# Mutating a minibinder against a Clostridium ComF family protein

Target, a ComF family protein from Clostridium: MRYIIKYLINCLLEIIYPSCTNCLNCGVEESEYFLCDQCKTQLKYVGEPFLLDNNKCYSIVYYNHMIKKLVSEFKYKKNFNVGEFFSHLLYRKVVDEKIDFDYITYIPMNKSALKKREFNQCEYLAKKLSEKTGKEVIQILGKREGVKEQKTLCKSERLENIKDAFYIEINDLYLENKRILLLDDVVTSGATLLSSTKILKKYYNIDVFLLTVVKSSI

Starting minibinder, 91 residues: MSPADREIVKAGIAILQRAADFMRGINARNLEMYEAHMARFRARIAAGEISEDDLPEYEPDDPTETEVAREAHNNEKNEQRLVGARALLDQ

Predicted complex (target, then binder):
């Protein structure tokens, strides 16, 4: 009788809180850790950090068809199970690399983009990483609304427009000699990370470490 | 198994059946909400309210088959659990 009751209780717990679910990629095979064994073989890990203007950038996986699909699921289709997977990858990277930081910040969205997408994926990941590390998230950066069409801008306006994509949203922080982890979901050329790091270091005397889930190009 | 023990096991199975039926309803609602979100999102793209410049990494595939498979898998696993639980009455 004791074993039968334990069996029934375990069945109830598995109905409400299943320990294995479908693979995030294929949707068919069971997995304990987000992806089934077959789909896990498509993960291509980035081995070494790289430099963006003398700032270390850590990335976790290379861009491929599966990762593009998962990024799309997270960003546009609100698949927060993918968000949990990406946050797990970020946390493991922080631990394995022993990245030492005081605060987490993230690449912002402008107001119109946030309205269209309905959430900031970098904010979501930052909050999840904060829960795992105990480090505070601060929204230091803002992003300006889209620029006027380039064909209507003069040369000086185009240069200023590119330079001024980001601004300091919160300007009364005491961050002297603090270490800031700046999150983005995907790095391509690194232009977003470079621009945002430049404005951060122009305004605050800080060290910046860069962390992304996905590396799309060198 | 005693008649009293058998009634306890039957009550436990009834609880499992109610939990599985409840989760089937939740899973169906989650799929409906997902499909509604995707329909709204596609309509906003078609209306020009969201441009391609706003959509880096977007895959214009149909994710509904994957989400239907997830729902079917979850429901099938729960039915298997119920089959296993009912088999206890044969012992």
């Amino acid at each position: 009788m004791r074993y039968i009751i334990k069996y029934l209780i375990n069945c109830l717990l598995e109905i409400i809180y299943p320990s294995c679910t479908n693979c995030l990629n294929c949707g068919v095979e069971e997995s304990e850790y987000f992806l089934c064994d077959q789909c896990k073989t498509q993960l291509k890990y980035v081995g070494e950090p790289f430099l963006l203007d003398n700032n270390k950038c850590y990335s976790i996986v290379y861009y491929n068809h599966m990762i593009k699909k998962l990024v799309s699921e997270f960003k546009y289709k609100k698949n927060f199970n993918v968000g949990e997977f990406f946050s797990h990858l970020l946390y493991r990277k922080v631990v394995d690399e022993k990245i030492d930081f005081d605060y987490i910040t993230y690449i912002p969205m402008n107001k119109s983009a946030l309205k269209k997408r309905e959430f900031n994926q970098c904010e979501y990941l930052a909050k999840k990483l904060s829960e795992k590390t105990g480090k505070e998230v601060i929204q230091i950066l803002g992003k300006r609304e889209g620029v006027k069409e380039q064909k209507t801008l003069c040369k000086s306006e185009r240069l200023e427009n590119i330079k001024d994509a980001f601004y300091i949203e919160i300007n009364d922080l005491y961050l002297e000699n603090k270490r800031i982890l700046l999150l983005d979901d995907v790095v391509t050329s690194g232009a977003t990370l470079l621009s945002s790091t430049k404005i951060l270091k122009k305004y605050y005397n800080i060290d910046v470490f860069l962390l992304t889930v996905v590396k799309s190009s060198i | 198994m005693s008649p009293a023990d058998r009634e306890i096991v039957k009550a436990g199975i009834a609880i499992l059946q109610r939990a599985a039926d409840f989760m089937r309803g939740i899973n169906a609602r989650n799929l409906e909400m997902y499909e509604a979100h995707m329909a709204r999102f596609r309509a906003r793209i078609a209306a020009g309210e969201i441009s391609e410049d706003d959509l880096p990494e977007y895959e214009p595939d149909d994710p509904t088959e994957t989400e239907v498979a997830r729902e079917a898998h979850n429901n099938e696993k729960n039915e298997q659990r119920l089959v296993g639980a009912r088999a206890l009455l044969d012992q």

The target site includes a greasy helical patch (Leu8, Cys11, Leu12, Ile15), a loop around Asn25, and a lysine-rich helix from His65 to Lys77. The binder presents two helices joined by a long loop. All structures and effects on binding here come from computation, not experiment.

## 1. L16W and R44I

In the binder's first helix, Leu16 nestles against target Cys11, Leu12 and Ile15, while Arg44 has no lasting contact. Predicted binding after both mutations: sharply reduced. No reliable pose emerges. Tryptophan may be too bulky for the patch, though R44I could contribute.

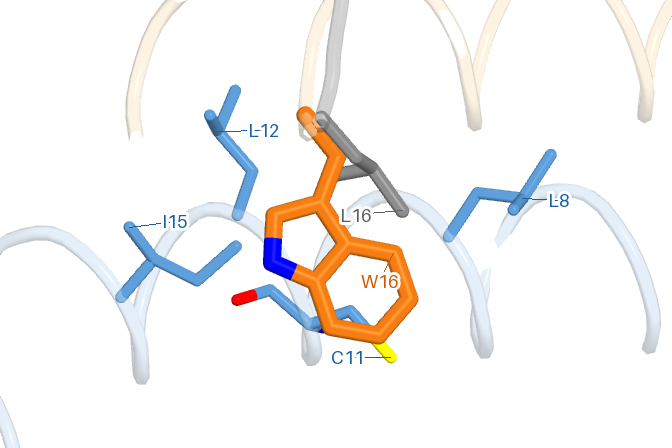
L16W overlaid on the earlier pose near target Leu8, Cys11, Leu12 and Ile15, with the old side chain gray, the new orange and the target blue. In every panel, a dashed line is a polar contact in that particular model; only those that persist from model to model count as bonds in the text.

## 2. L16D

The same leucine alone becomes aspartate. The computed verdict is strongly detrimental, again without a trustworthy pose. Burying a charge among nonpolar side chains is probably too costly.

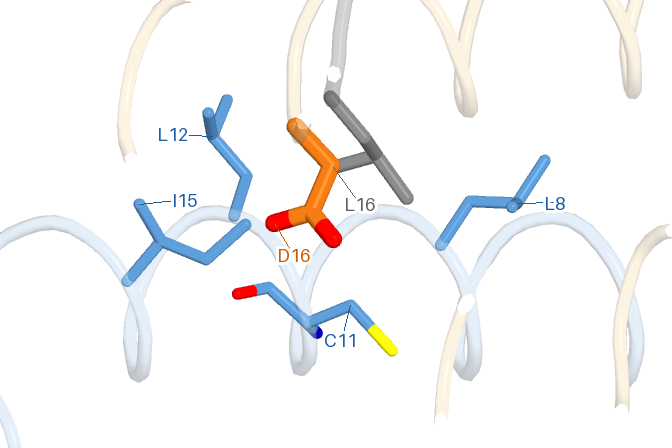
L16D overlaid on the earlier pose near target Cys11, Leu12 and Ile15.

## 3. D62H

Binder Asp62, in the loop, makes no steady contact. With D62H, the binder is predicted to bind more tightly, and this variant becomes the current lead. The pose shifts: the His62 backbone hydrogen-bonds to target Lys77, binder Leu55 meets target Lys68, and binder Tyr58 meets target Ser72 and Lys77. The gain plausibly comes from reseating the loop.

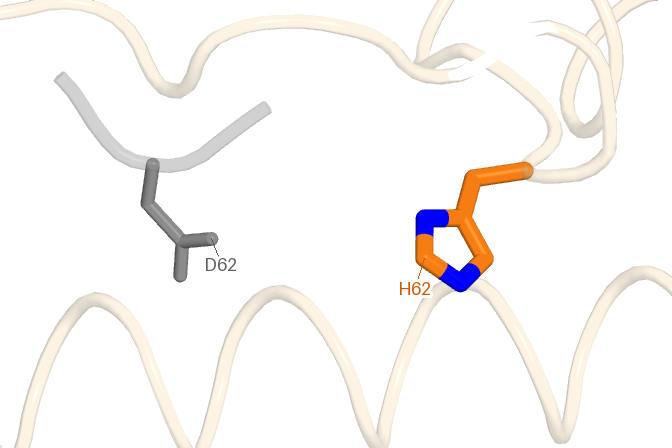
D62H, with the old binder overlaid on the new pose.

## 4. H73W and R81W

In the binder's second helix, His73 touches target Val28, and Arg81 lies against target Cys11 and forms a salt bridge with Glu14. This variant brings no predicted gain or loss, and the current lead stands. Trp73 adds target Asn22, Glu30 and a hydrogen bond to the Val28 backbone. Trp81 keeps the packing without the salt bridge, so gains and losses may cancel.

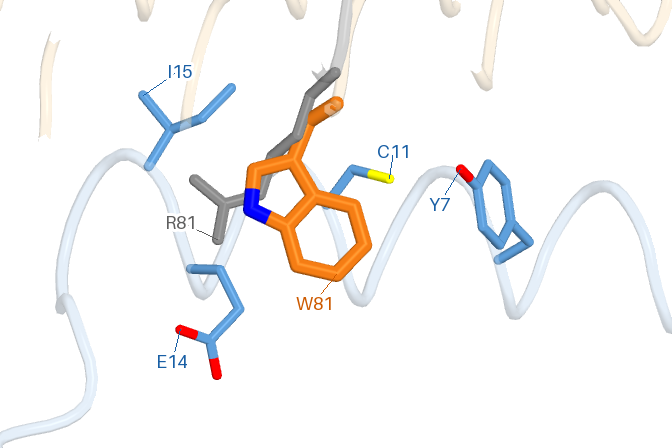
R81W beside target Tyr7, Cys11, Glu14 and Ile15.

## 5. E59D and N78W

Binder loop residue Glu59 hydrogen-bonds through its backbone to target Lys77, and second-helix Asn78 rests on target Ile15. Put simply, the mutated binder is expected to stick much as before, and neither mutation is kept. Both contacts survive, but binder Leu16, Asn74 and Arg81 lose packing on target Ile15, Pro18 and Glu14, respectively. The large ring may compensate.

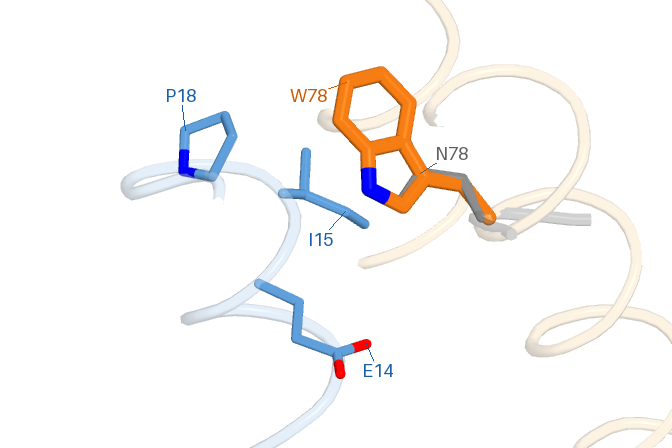
N78W beside target Glu14, Ile15 and Pro18.

## 6. G12M and E57D

Binder Gly12, in the first helix, grazes target Leu8, and loop residue Glu57 grazes target Tyr76. Modelled binding after both mutations: about unchanged, so the current lead stays. Met12 reaches target Ile5 and Leu8, perhaps offsetting losses in the loop, where Asp57 has no steady partner and Tyr58 leaves target Ser72.

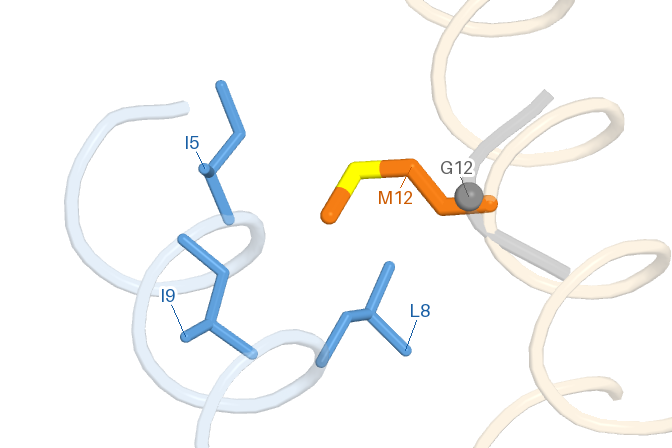
G12M beside target Ile5, Leu8 and Ile9.

## 7. D5E and L88Q

Near the binder's ends, Asp5 touches target Met1 and Leu88 touches target Tyr7. The predicted effect is inconsequential, and the pair is set aside. Glu5 and Gln88 keep those partners, while Gln88 and binder Val9 gain target Ile4. This edge of the site seems tolerant of polar residues.

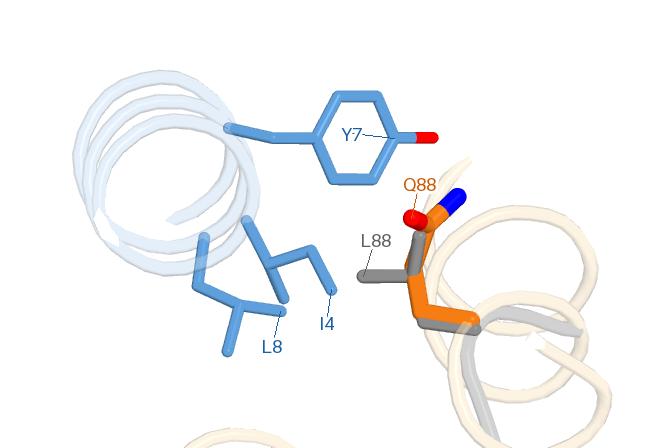
L88Q beside target Ile4, Tyr7 and Leu8.

## 8. Y58L

Binder Tyr58 lies across target Ser72 and Lys77. With Y58L, the binder appears in the model to bind about as tightly, and the current lead remains. Leu58 only brushes target Lys151, suggesting that the ring's contacts are dispensable here.

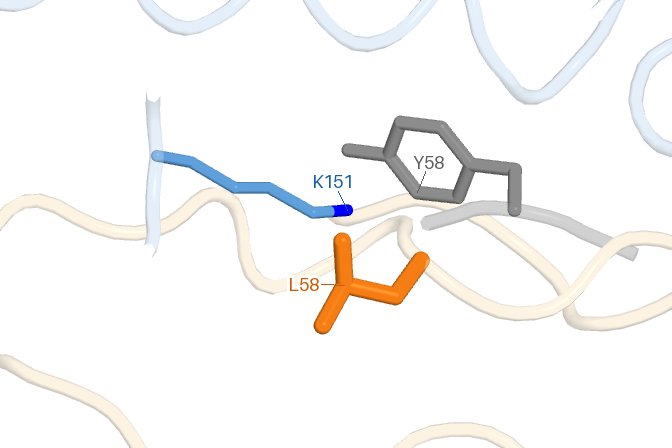
Y58L near target Lys151, with the old binder overlaid on the new pose.

## 9. L16Y and H62A

Binder Leu16 sits in the greasy patch, and the His62 backbone bonds to target Lys77. This variant is dropped, with far worse predicted binding. Tyr16 and binder Ile15 both lose target Leu12, Ala62 hardly reaches target Lys77, and binder Leu55 and Thr64 lose packing, despite new contacts along the helices. An oversized residue 16 would fit the L16W result, but either mutation could be responsible.

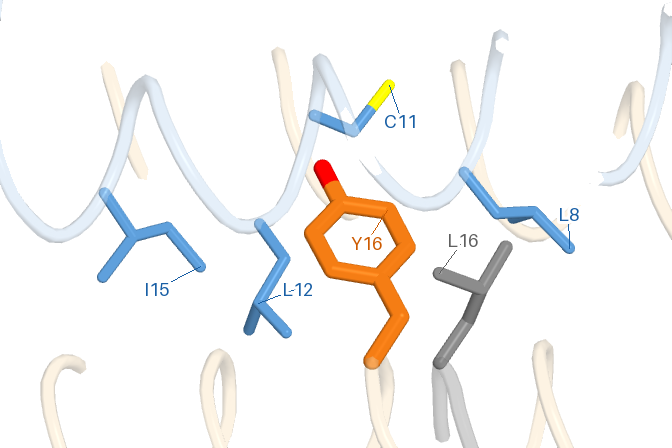
L16Y beside target Leu8, Cys11, Leu12 and Ile15.

## 10. F41R and P56D

Neither first-helix Phe41 nor loop residue Pro56 of the current lead holds a steady contact. Together, the mutations make the binder stick more tightly in the prediction, and both are carried forward. The Asp56 backbone hydrogen-bonds to target Ser72, binder Leu55 gains target Tyr63 and Val71, and binder Glu57 gains target Tyr76. Arg41 sits near the like charge of target Lys68. Replacing proline frees a backbone NH and may let the loop settle, though neither mutation is tested alone.

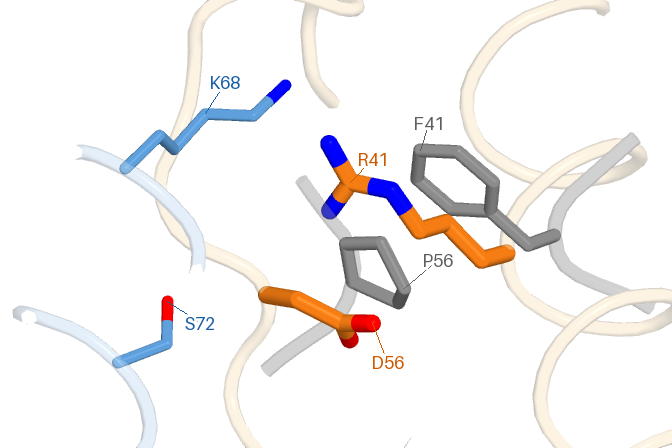
P56D and F41R with target Lys68 and Ser72.

## 11. D56E and E65K

Binder Asp56 bonds to target Ser72, and Glu65, in the second helix, forms a salt bridge with target Lys69. Computed binding after these mutations: greatly reduced, so both are discarded. Glu56 keeps its backbone bond, but Lys65 finds no partner and binder Asp53 loses its backbone bond to target Tyr63. Charge reversal beside a lysine is the likelier culprit.

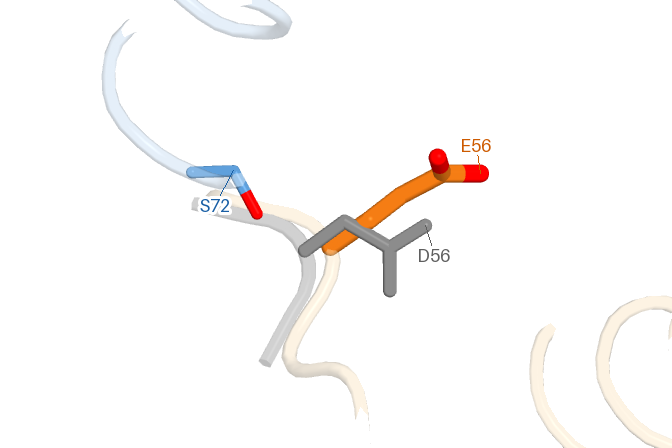
D56E beside target Ser72.

## 12. Y58R and A69P

Binder Tyr58 contacts target Ser72 and Lys77, while second-helix Ala69 skims target Cys26 and Val28. The modelled verdict is heavily detrimental, leaving the current lead in place. Arg58 merely skims target Tyr76 and Lys77, Pro69 adds nothing, and binder Asp53 again releases target Tyr63. Proline may distort the helix, and arginine may be repelled by the target's lysines.

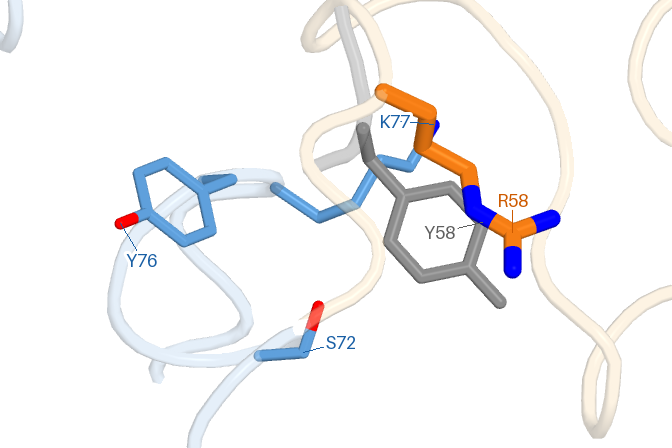
Y58R near target Ser72, Tyr76 and Lys77.

## 13. E59D and N78L

Binder Glu59 now only grazes target Lys77, and Asn78 still rests on target Ile15. With both mutations, the binder is predicted to bind far less tightly, and the variant is rejected. Asp59 and Leu78 keep those contacts. Binder Ile15, Leu16 and Asn74 lose target Leu12, Ile15 and Pro18, respectively, while the first helix gains contacts nearer its start. Variant 5 tolerated similar losses on an earlier lead, so the contacts leave this drop largely unexplained.

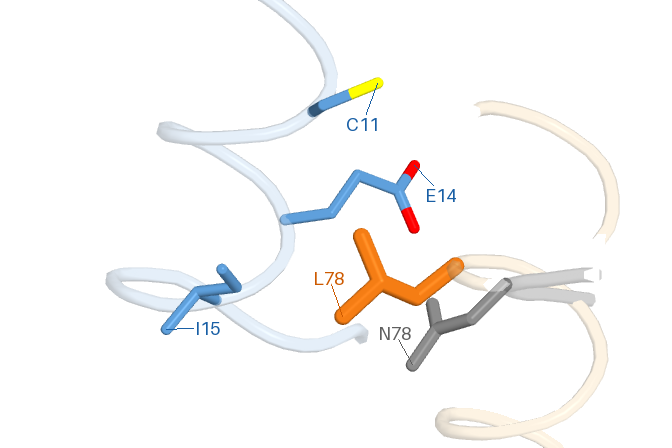
N78L beside target Cys11, Glu14 and Ile15.

## 14. D53F and H62D

Binder loop residues Asp53 and His62 make backbone hydrogen bonds to target Tyr63 and Lys77, respectively. This variant is a keeper, with better predicted binding, and becomes the current lead. Both bonds persist, and Phe53 adds packing on target Ile218, a plausible but unisolated source of the gain. Position 62 returns to aspartate, so histidine is not needed for its bond in this loop.

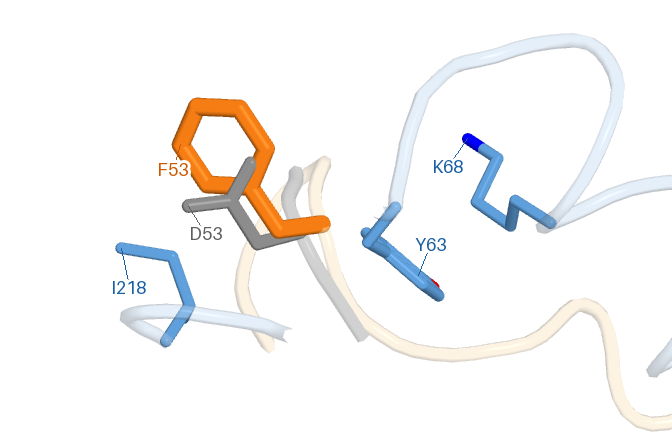
D53F beside target Tyr63, Lys68 and Ile218.

## 15. Y58L

Tyr58 of the current lead still touches target Ser72 and Lys77. Put simply, Y58L is expected to leave the binder sticking about as before, and it is not adopted. Leucine keeps both contacts this time, though binder Leu55 loses target Tyr76. An aromatic ring again seems optional.

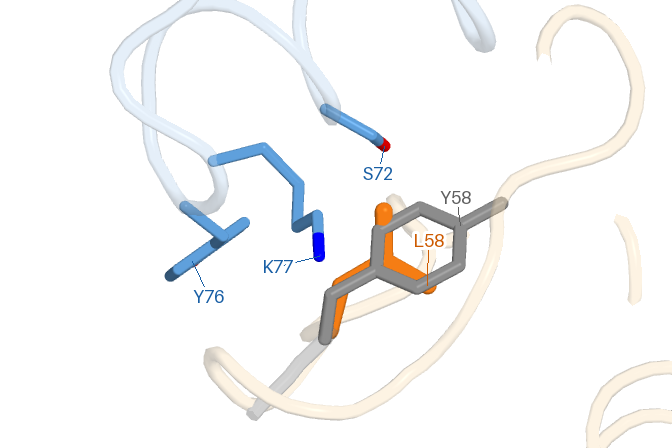
Y58L beside target Ser72, Tyr76 and Lys77.

## 16. T66N and R81I

In the binder's second helix, Thr66 hydrogen-bonds to target Glu73 and the Asn25 backbone, while Arg81 pairs with target Glu14. Predicted binding after both mutations: reduced, and neither is retained. Asn66 bonds to target Lys69, Glu73 and the Leu24 backbone. Ile81 packs against target Cys11, Glu14 and Ile15, and binder Lys77 takes up a salt bridge to Glu14. Since variant 4 tolerated losing Arg81, the cost may lie in isoleucine's shape or the rearranged hydrogen bonds.

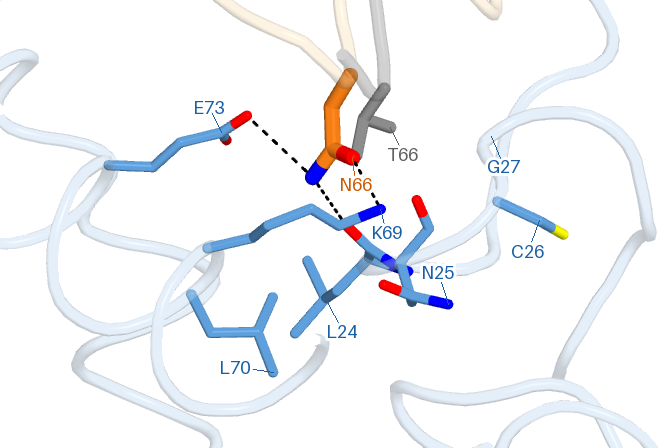
T66N among target Leu24, Asn25, Lys69 and Glu73.

## The resulting design

Variant 14 is the best overall: MSPADREIVKAGIAILQRAADFMRGINARNLEMYEAHMARRRARIAAGEISEFDLDEYEPDDPTETEVAREAHNNEKNEQRLVGARALLDQ

It differs from the start by F41R, D53F and P56D, and is predicted to bind far better, with a confidently modelled interface.

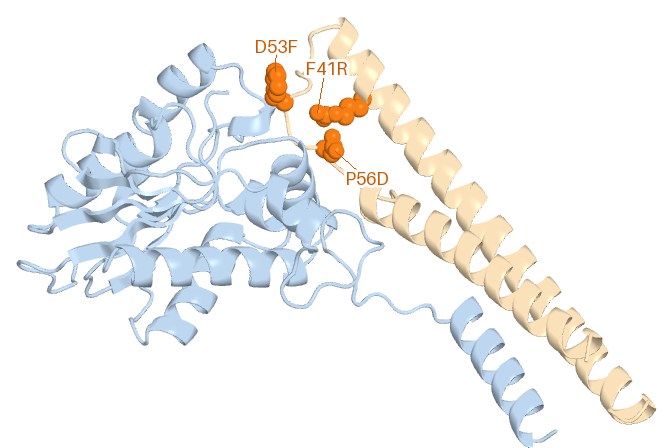
The final complex, with the target pale blue, the binder pale orange and side chains that differ from the start as orange spheres.

## What this target wants

The predictions favor a medium-sized nonpolar side chain, leucine, at binder position 16, against target Cys11, Leu12 and Ile15. They also favor a loop lying along the lysine-rich helix, with backbone hydrogen bonds from binder positions 53, 56 and 62 to target Tyr63, Ser72 and Lys77. Hydrophobic Phe53 and Leu55 supply packing, and position 58 accepts tyrosine or leucine. In the binder's second helix, the favored design keeps acidic Glu65 by target Lys69, the small hydroxyl-bearing Thr66 by target Glu73, Asn78 on target Ile15 and Arg81 opposite target Glu14.

The predictions argue most directly against aspartate at binder position 16. With the caveat that these came in pairs, they also disfavor large aromatics there, positive charge at 58 or 65, proline at 69, leucine at 78, and Asn66 with Ile81. Extra contacts alone often bring no predicted gain.